User: A tyrosine on a helix stands out at the binding site of my target, a DUF3806 domain-containing protein from Micromonosporaceae.

Target sequence: MSQFFDRFRRPAEPTDEETAEAMRDLAEVFRSGSKAEGVPFGWGPDEADRLDGLCDAFLATGPTAERRHSVVMSMGAFLGELLVRNGGGLWAYDTKENAAVVVLPNGLRAFPHNKVAKRLDLGPEQSISAFYRYALTRE

Starting nanobody: QVQLQESGGGLVQAGGSLRLSCVASGRGLNTNNMVWFRQAPGKERKFVAAIRGGSIEYAESVKGRFTISRDNAKNTVHLQMNSLKPEDTAVYYCHSRIEKYDVSYWGKGTQVTVSS

Modelled complex:
């Protein structure tokens, strides 16, 4: 592989601002797709609680691995954006985990894409609602 | 509230020892999955040592000199650093992943400075 292609395949790590922009775009992909299927989502603090049921409905369709990956990316971005908007979080790129994360005011780093993937792989014991509520706890 | 608090850093001459502590507090945080990282000036954070369930792991650069251990009664992980070298100079951070909730937390770090 030439050095030219190597650079395009290994870009410099995204800035936090670039990460936030990409995650907002993916969150809108989720919202547009869900609206097209008759399940519109807003940005309110209780919207995350609706995602567990949506995961169950999605799995019942027998999705392909490609379709599953697309949902993990878009729903994870939507879930993280809810933490940003309702929890005062900020997107960041975590170089150790090689993942977009939401950093909350208490310093906690939340991994919404991982949570969605686990919910789809392992079922209701990996509740998205529980993740969201835990991440917003301000004890 | 989830908190990781490092302590025990300081200035020490080469060949000396320091013992770092990381106290974990808050729901879901324990000593079963704790990792030490360090960050030298101008460099990226690098792995030092970890306890992951029943396994202990060390970076090659510290193997034989550093020992990680835990005190479950106090929810504390220790890093015993012996035979310190100037290249061990860094801010040392503890880190934990809370798998149940897919979150992680970093401590604020403690400075270790090893003079030659």
């Amino acid at each position: 592989m030439s050095q030219f292609f190597d650079r395009f395949r290994r870009p410099a790590e995204p800035t936090d601002e670039e990460t936030a922009e990409a995650m907002r775009d993916l969150a809108e992909v989720f919202r547009s797709g869900s609206k097209a299927e008759g399940v519109p989502f807003g940005w309110g603090p209780d919207e995350a609680d609706r995602l567990d049921g949506l995961c169950d409905a999605f799995l019942a369709t027998g999705p392909t691995a490609e379709r599953r990956h697309s949902v993990v990316m878009s729903m994870g971005a939507f879930l993280g954006e809810l933490l940003v908007r309702n929890g005062g979080g900020l997107w960041a790129y975590d170089t150790k985990e090689n993942a977009a994360v939401v950093v909350l005011p208490n310093g906690l780093r939340a991994f919404p894409h991982n949570k969605v993937a686990k919910r789809l792989d392992l079922g209701p014991e990996q509740s998205i609602s529980a993740f969201y509520r835990y991440a917003l706890t301000r004890e | 509230q989830v908190q990781l608090q490092e302590s025990g850093g300081g200035l020490v001459q080469a060949g000396g020892s320091l013992r770092l502590s990381c106290v974990a507090s808050g729901r879901g945080l324990n000593t079963n999955n704790m990792v030490w990282f360090r960050q030298a000036p101008g460099k990226e954070r690098k792995f030092v040592a970890a306890i992951r369930g029943g396994s202990i792991e060390y970076a090659e650069s510290v193997k034989g000199r550093f020992t990680i251990s835990r005190d479950n009664a106090k929810n504390t992980v220790h890093l015993q650093m012996n035979s310190l070298k100037p290249e061990d100079t860094a801010v040392y951070y503890c880190h934990s992943r809370i798998e149940k909730y897919d979150v992680s937390y970093w401590g604020k770090g403690t400075q270790v400075t090893v003079s030659s």

What surrounds that tyrosine?

Model: It is Tyr134, and the target's site also includes Phe131, a helix bearing Lys115 and Lys118, and a strand running through Leu108 and Arg109 toward Phe111. The nanobody, numbered sequentially rather than by an antibody scheme, meets them mostly with CDR3. All structures and binding changes here are computed, not measured. Each mutant is compared with the template, the best design so far.

User: Does I98V/D102L/V103I in CDR3 push predicted affinity up or down?

Model: Far down, by prediction, and no reliable pose emerges. In the template, binder Ile98 and Val103 touch target Tyr134, while binder Asp102 forms salt bridges with Lys115 and Lys118. Leucine cannot pair with those charges, a plausible cost, though the three substitutions are not separated.

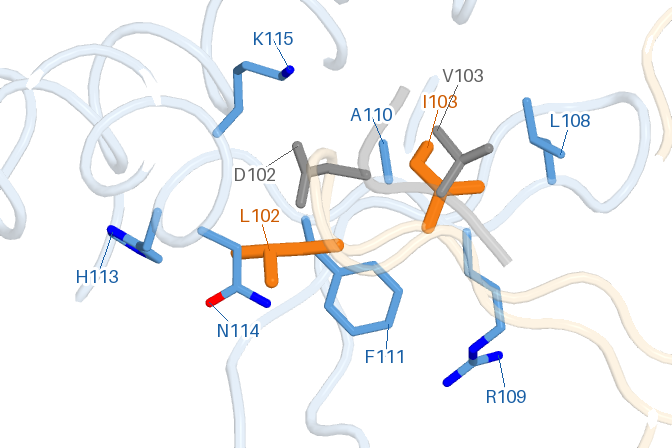
D102L and V103I overlaid on the template's pose near target Leu108, Phe111 and Lys115, with old side chains gray, new ones orange and target residues blue. These views use one predicted model apiece and draw its polar contacts as dashes; a bond that most other predictions lack is treated as absent in the text.

User: Relative to the template, is I98M/E99Q/Y101D predicted to raise or lower binding?

Model: It is predicted to lower it sharply. The binder gives up Glu99's charge, which pairs with target Lys118, and Tyr101's ring, which rests on target Tyr134. Either loss could matter, as could the methionine, but the model finds no convincing placement to examine.

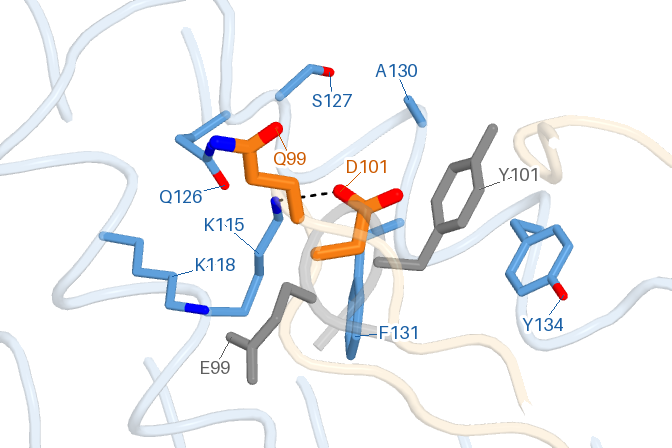
Y101D and E99Q beside target Lys118, Phe131 and Tyr134.

User: With R97I, would the binder be expected to hold on more firmly?

Model: No, it is predicted to hold far less firmly, with no dependable pose. The binder's Arg97 forms a salt bridge with the target's Glu97 and lies against Phe111. Short, branched isoleucine probably lacks the reach and polarity this spot suits.

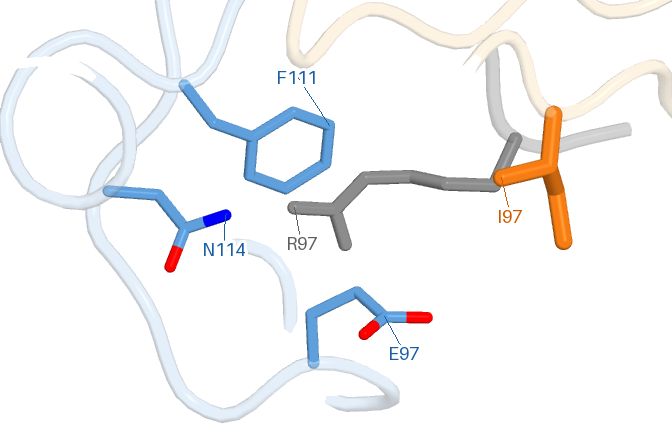
R97I near target Glu97, Phe111 and Asn114.

User: How does Y101W look for binding?

Model: Unremarkable, with predicted binding about the same. The binder's tyrosine touches target Tyr134, and tryptophan spreads onto Ala130 and Phe131 too. The patch seems to accept a larger ring without rewarding it, so Tyr101 stays.

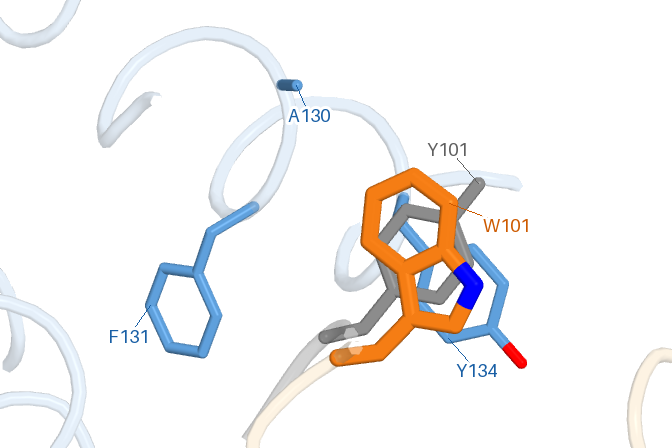
Y101W with target Ala130, Phe131 and Tyr134.

User: Does K100R weaken or strengthen the predicted grip?

Model: Neither, the modelled grip is essentially unchanged. Binder Lys100 makes a backbone hydrogen bond to target Lys115, whereas arginine only grazes Lys115 and Gln126. Elsewhere, framework Trp106 picks up target Lys96. The two positive side chains appear interchangeable, and the template stands.

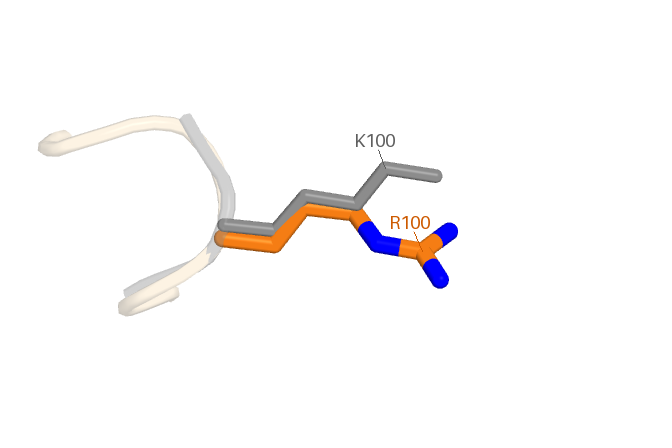
K100R, with no target residue near enough to draw.

User: If we make S104W, are we expected to lose affinity?

Model: Yes, computed affinity falls steeply and the pose becomes uncertain. Binder Ser104 pairs backbone to backbone with target Arg109, as neighboring strands do. A bulky indole may crowd that close pairing.

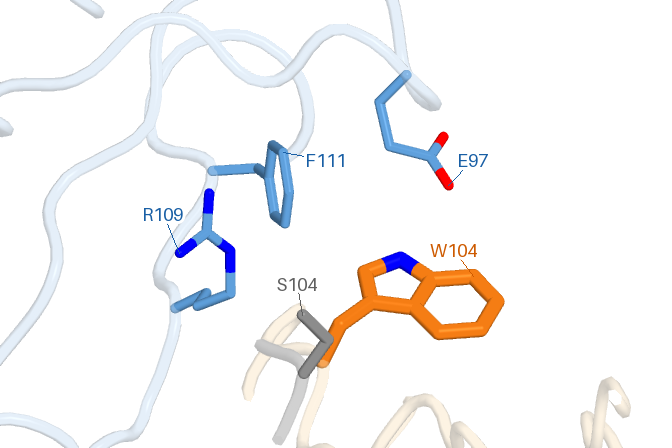
S104W near target Glu97, Arg109 and Phe111.

User: Which way does Y101V move computed affinity?

Model: Steeply down in the prediction, without a trustworthy pose. Valine is hydrophobic but much shorter than tyrosine. Since tryptophan is tolerated, I infer that the binder needs a broad ring here to reach target Tyr134.

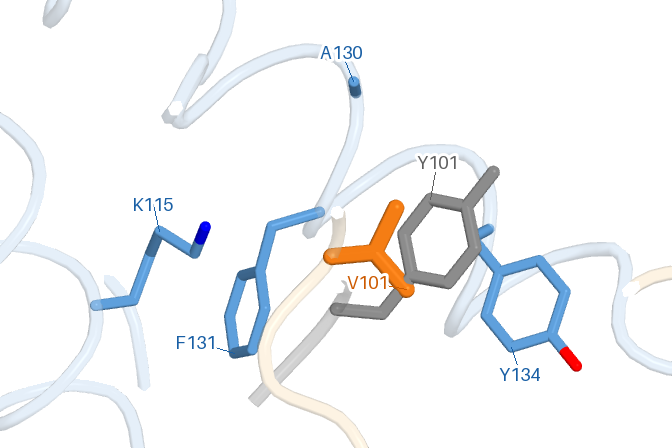
Y101V beside target Ala130, Phe131 and Tyr134.

User: Is H95Y/R97D/Y101F expected to raise binding or lower it?

Model: Lower it greatly, according to a model that cannot settle on a pose. Binder His95 has no steady target contact, and phenylalanine keeps a ring at 101. R97D, which puts an acid opposite the target's Glu97, is the natural suspect, but it is not tested alone.

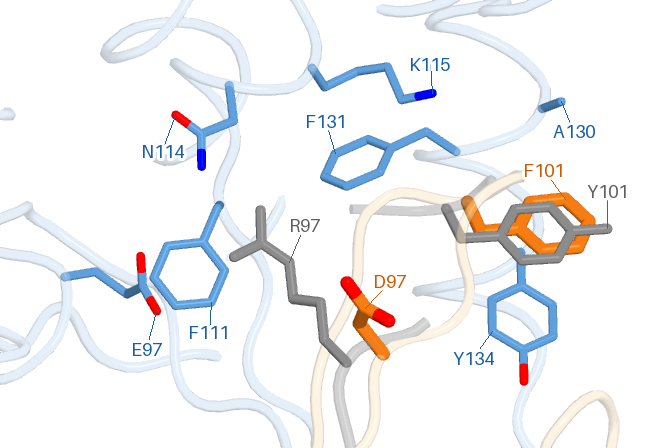
Y101F and R97D with target Glu97, Phe111, Phe131 and Tyr134.

User: Would R27H/D102K/Y105K give a firmer modelled hold?

Model: No, a far weaker one is predicted, with no credible placement. In the template, CDR1's Arg27 contacts target Tyr134, and binder Tyr105 lies on Gly107 and Leu108. Both are replaced, while D102K brings a positive charge toward the target's lysines. Repulsion is plausible, though the blame may be shared.

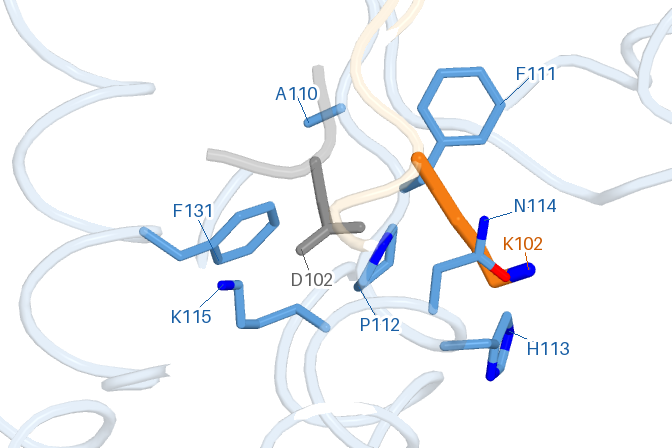
D102K overlaid on the template's pose near target Phe111, Asn114 and Lys115.

User: What is the outlook for Y105W?

Model: Predicted binding stays about level. The binder's tyrosine hydrogen-bonds to the backbone of target Asn106. Tryptophan trades that for a bond to Tyr134 and still covers Gly107 and Leu108, while binder Asp102 gains a bond to Asn114. Either ring seems to serve, and Tyr105 remains.

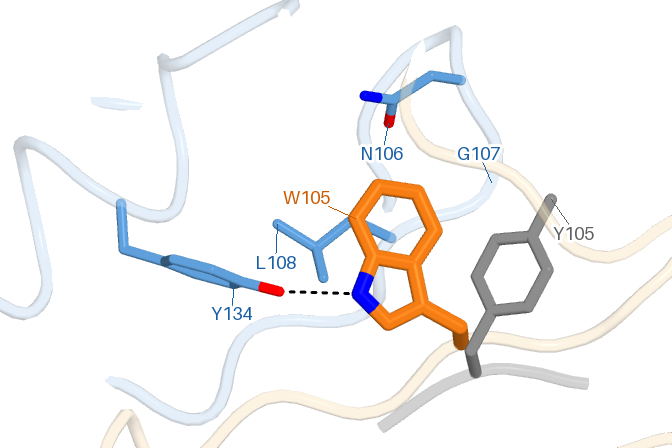
Y105W against target Asn106, Gly107, Leu108 and Tyr134.

User: Is the predicted grip weaker or stronger with S104D?

Model: Stronger, in the model. The binder's aspartate keeps serine's backbone pairing with target Arg109, adds a salt bridge to that arginine, and packs against it and Phe111. A compact acid apparently complements the charge without disturbing the strand. This mutant becomes the template.

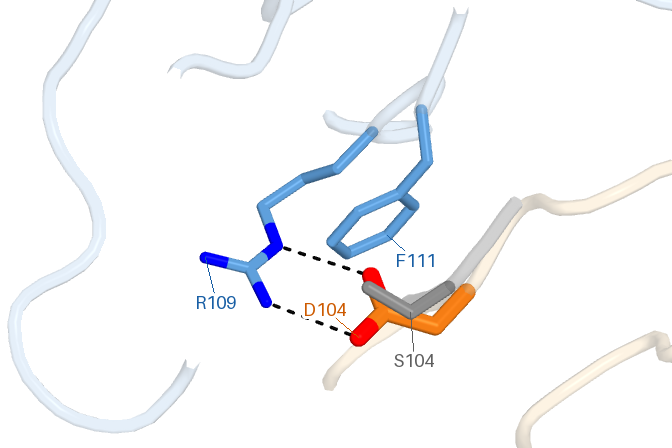
S104D beside target Arg109 and Phe111.

User: Is K100Y/D102E/V103M expected to cost us affinity?

Model: No, it brings a large predicted gain. Binder Tyr100 keeps the backbone bond to target Lys115, adds a hydrogen bond to Glu125's backbone and rests on Gln126. Glu102 retains the backbone pairing with target Phe111 and the Lys118 salt bridge, but loses the one to Lys115. Where valine touches target Leu108, Ala110 and Tyr134, the longer Met103 reaches Arg109, Ala110, Phe131, Tyr134 and Ala135.

Elsewhere, binder Val2 meets target Leu108 and Tyr101 meets Phe131, while Glu99 loses its salt bridge. Fuller packing may explain the gain, but no substitution earns it alone. All three join Asp104 in the template.

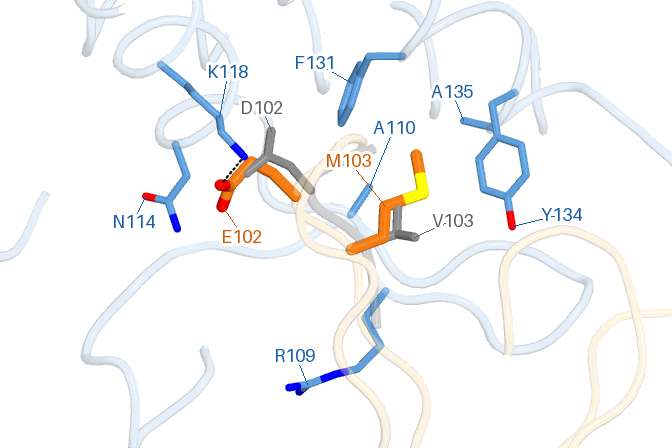
D102E and V103M among target Ala110, Lys118, Phe131, Tyr134 and Ala135.

User: Does I98W/M103V/D104L send computed affinity up or down?

Model: A long way down, the prediction says, with no secure pose. The binder loses methionine's reach and the acid facing target Arg109, and adds bulk at 98, beside target Tyr134. Any of these could contribute.

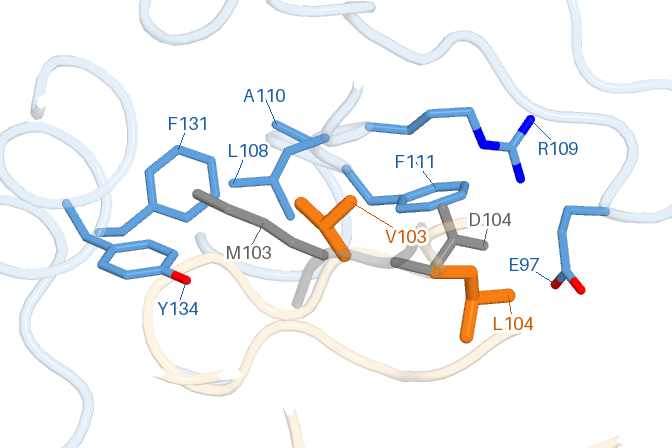
M103V and D104L overlaid on the template's pose near target Arg109, Phe111 and Tyr134.

User: Against the template, is D104Q predicted to raise or lower binding?

Model: The prediction is that it lowers it. The binder's glutamine keeps the backbone pairing with target Arg109 and hydrogen-bonds to target Glu97, but the Arg109 salt bridge disappears. Binder Arg97 regains its own bridge to Glu97, apparently without compensating. Alongside S104D, this suggests the negative charge matters.

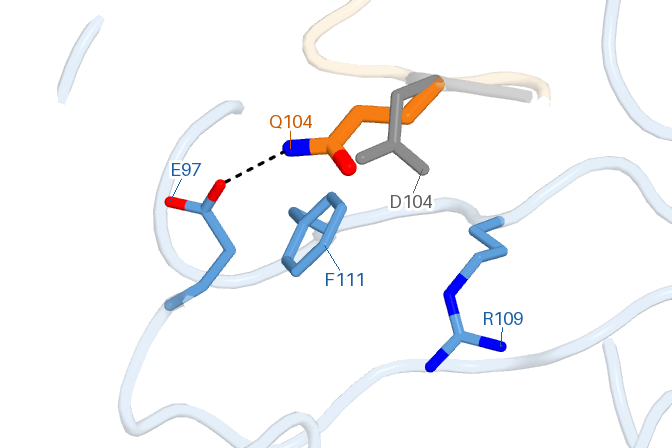
D104Q with target Glu97, Arg109 and Phe111.

User: Would the binder be expected to cling more firmly with Y101R?

Model: No, much less firmly, as modelled. Binder Tyr101 now covers target Ala130, Phe131 and Tyr134, while arginine touches only Tyr134. Its neighbors Glu99 and Tyr100 also lose hydrogen bonds to the target. Length seems a poor replacement for a ring that may also steady the loop.

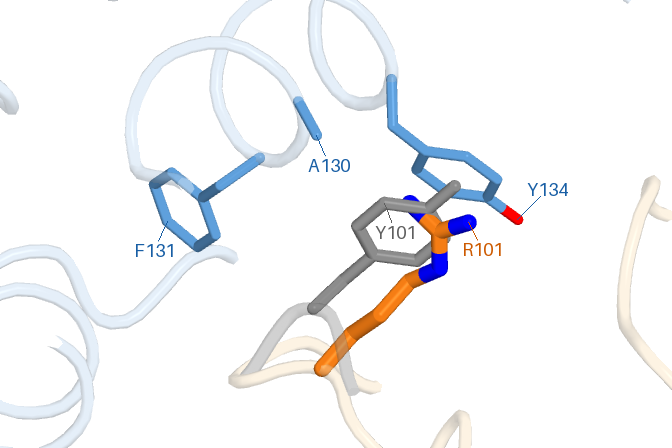
Y101R beside target Ala130, Phe131 and Tyr134.

User: How does E99D/E102D/M103V look?

Model: Poor; predicted binding deteriorates greatly. Binder Asp99 keeps the backbone bond to target Lys118, and Asp102 recovers the Lys115 salt bridge. Val103 regains Leu108 but loses Arg109, Phe131 and Ala135, and binder Tyr101 also leaves Phe131. Tyr100 is still present, which hints that Glu102, Met103 or both matter to the earlier gain, though E99D clouds the comparison.

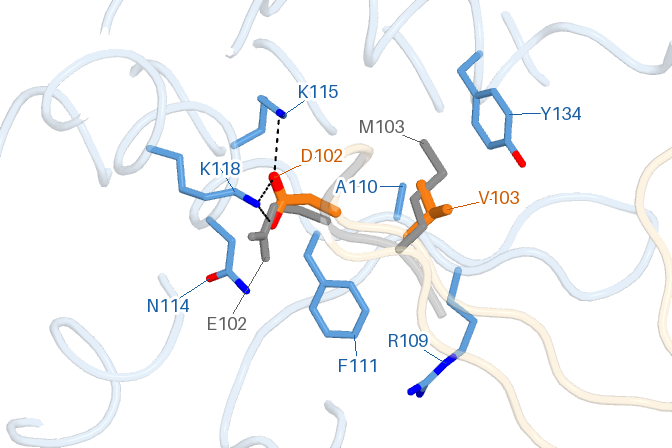
E102D and M103V among target Ala110, Lys115, Lys118 and Tyr134.

User: Does G28I/M103W/D104Q loosen or tighten the modelled grip?

Model: It loosens the computed grip severely, leaving no well-defined pose. CDR1's Gly28 only brushes target Tyr134. D104Q is already unfavorable alone, and the further drop could reflect crowding by isoleucine or by a rigid tryptophan replacing the flexible Met103.

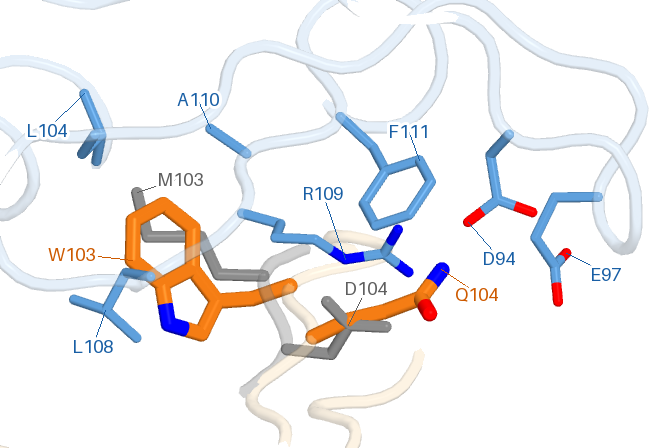
M103W and D104Q overlaid on the template's pose near target Leu108, Arg109, Ala110 and Phe111.

User: If we make Y101G, does computed affinity suffer?

Model: Yes, predicted affinity drops a great deal. Glycine abandons target Ala130, Phe131 and Tyr134 and just skims Lys118. Binder Tyr100 now touches Tyr134, but Arg27 loses its packing there and Glu99 its bond to Lys118. Once more, the ring appears to support the surrounding contacts.

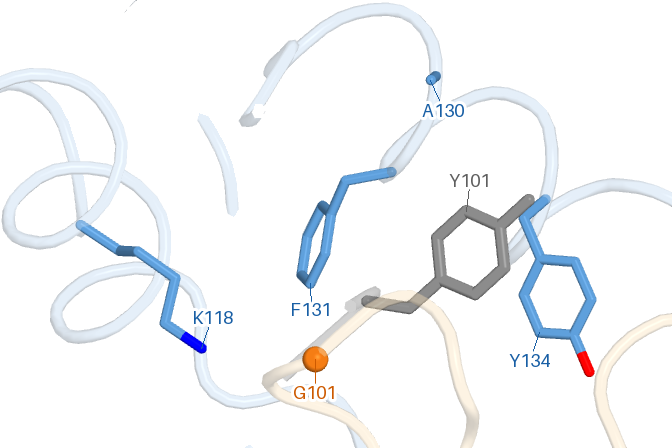
Y101G near target Lys118, Ala130, Phe131 and Tyr134.

User: Which design comes out best, and what does this target want?

Model: The best carries K100Y/D102E/V103M/S104D. It is predicted to bind far better than the start, with moderate confidence in the modelled interface.

Its sequence: QVQLQESGGGLVQAGGSLRLSCVASGRGLNTNNMVWFRQAPGKERKFVAAIRGGSIEYAESVKGRFTISRDNAKNTVHLQMNSLKPEDTAVYYCHSRIEYYEMDYWGKGTQVTVSS

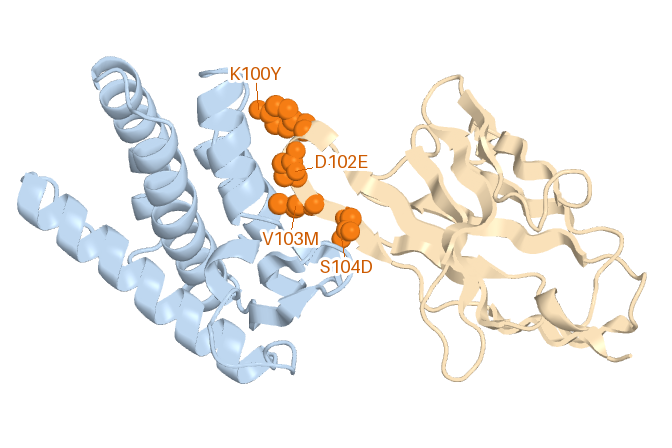
The whole final complex, with the target pale blue, the binder pale orange and side chains that differ from the start as orange spheres.

The predictions favor a CDR3 that pairs its backbone with target Arg109 and Phe111 and packs around Tyr134. The clearest preferences are a large aromatic at binder position 101, tyrosine or tryptophan, and aspartate at 104, facing Arg109. They also favor, as a set, tyrosine at 100 against target Gln126, glutamate at 102 by Lys118, and methionine at 103 against Phe131, Tyr134 and Ala135. Either tyrosine or tryptophan suits 105, over target Leu108.

They disfavor valine, glycine or arginine at 101, tryptophan or glutamine at 104, and isoleucine for the binder's Arg97, even though that arginine has no steady contact in the best design. Leucine or lysine at 102 and tryptophan at 103 also look risky, but that evidence comes only from combined substitutions.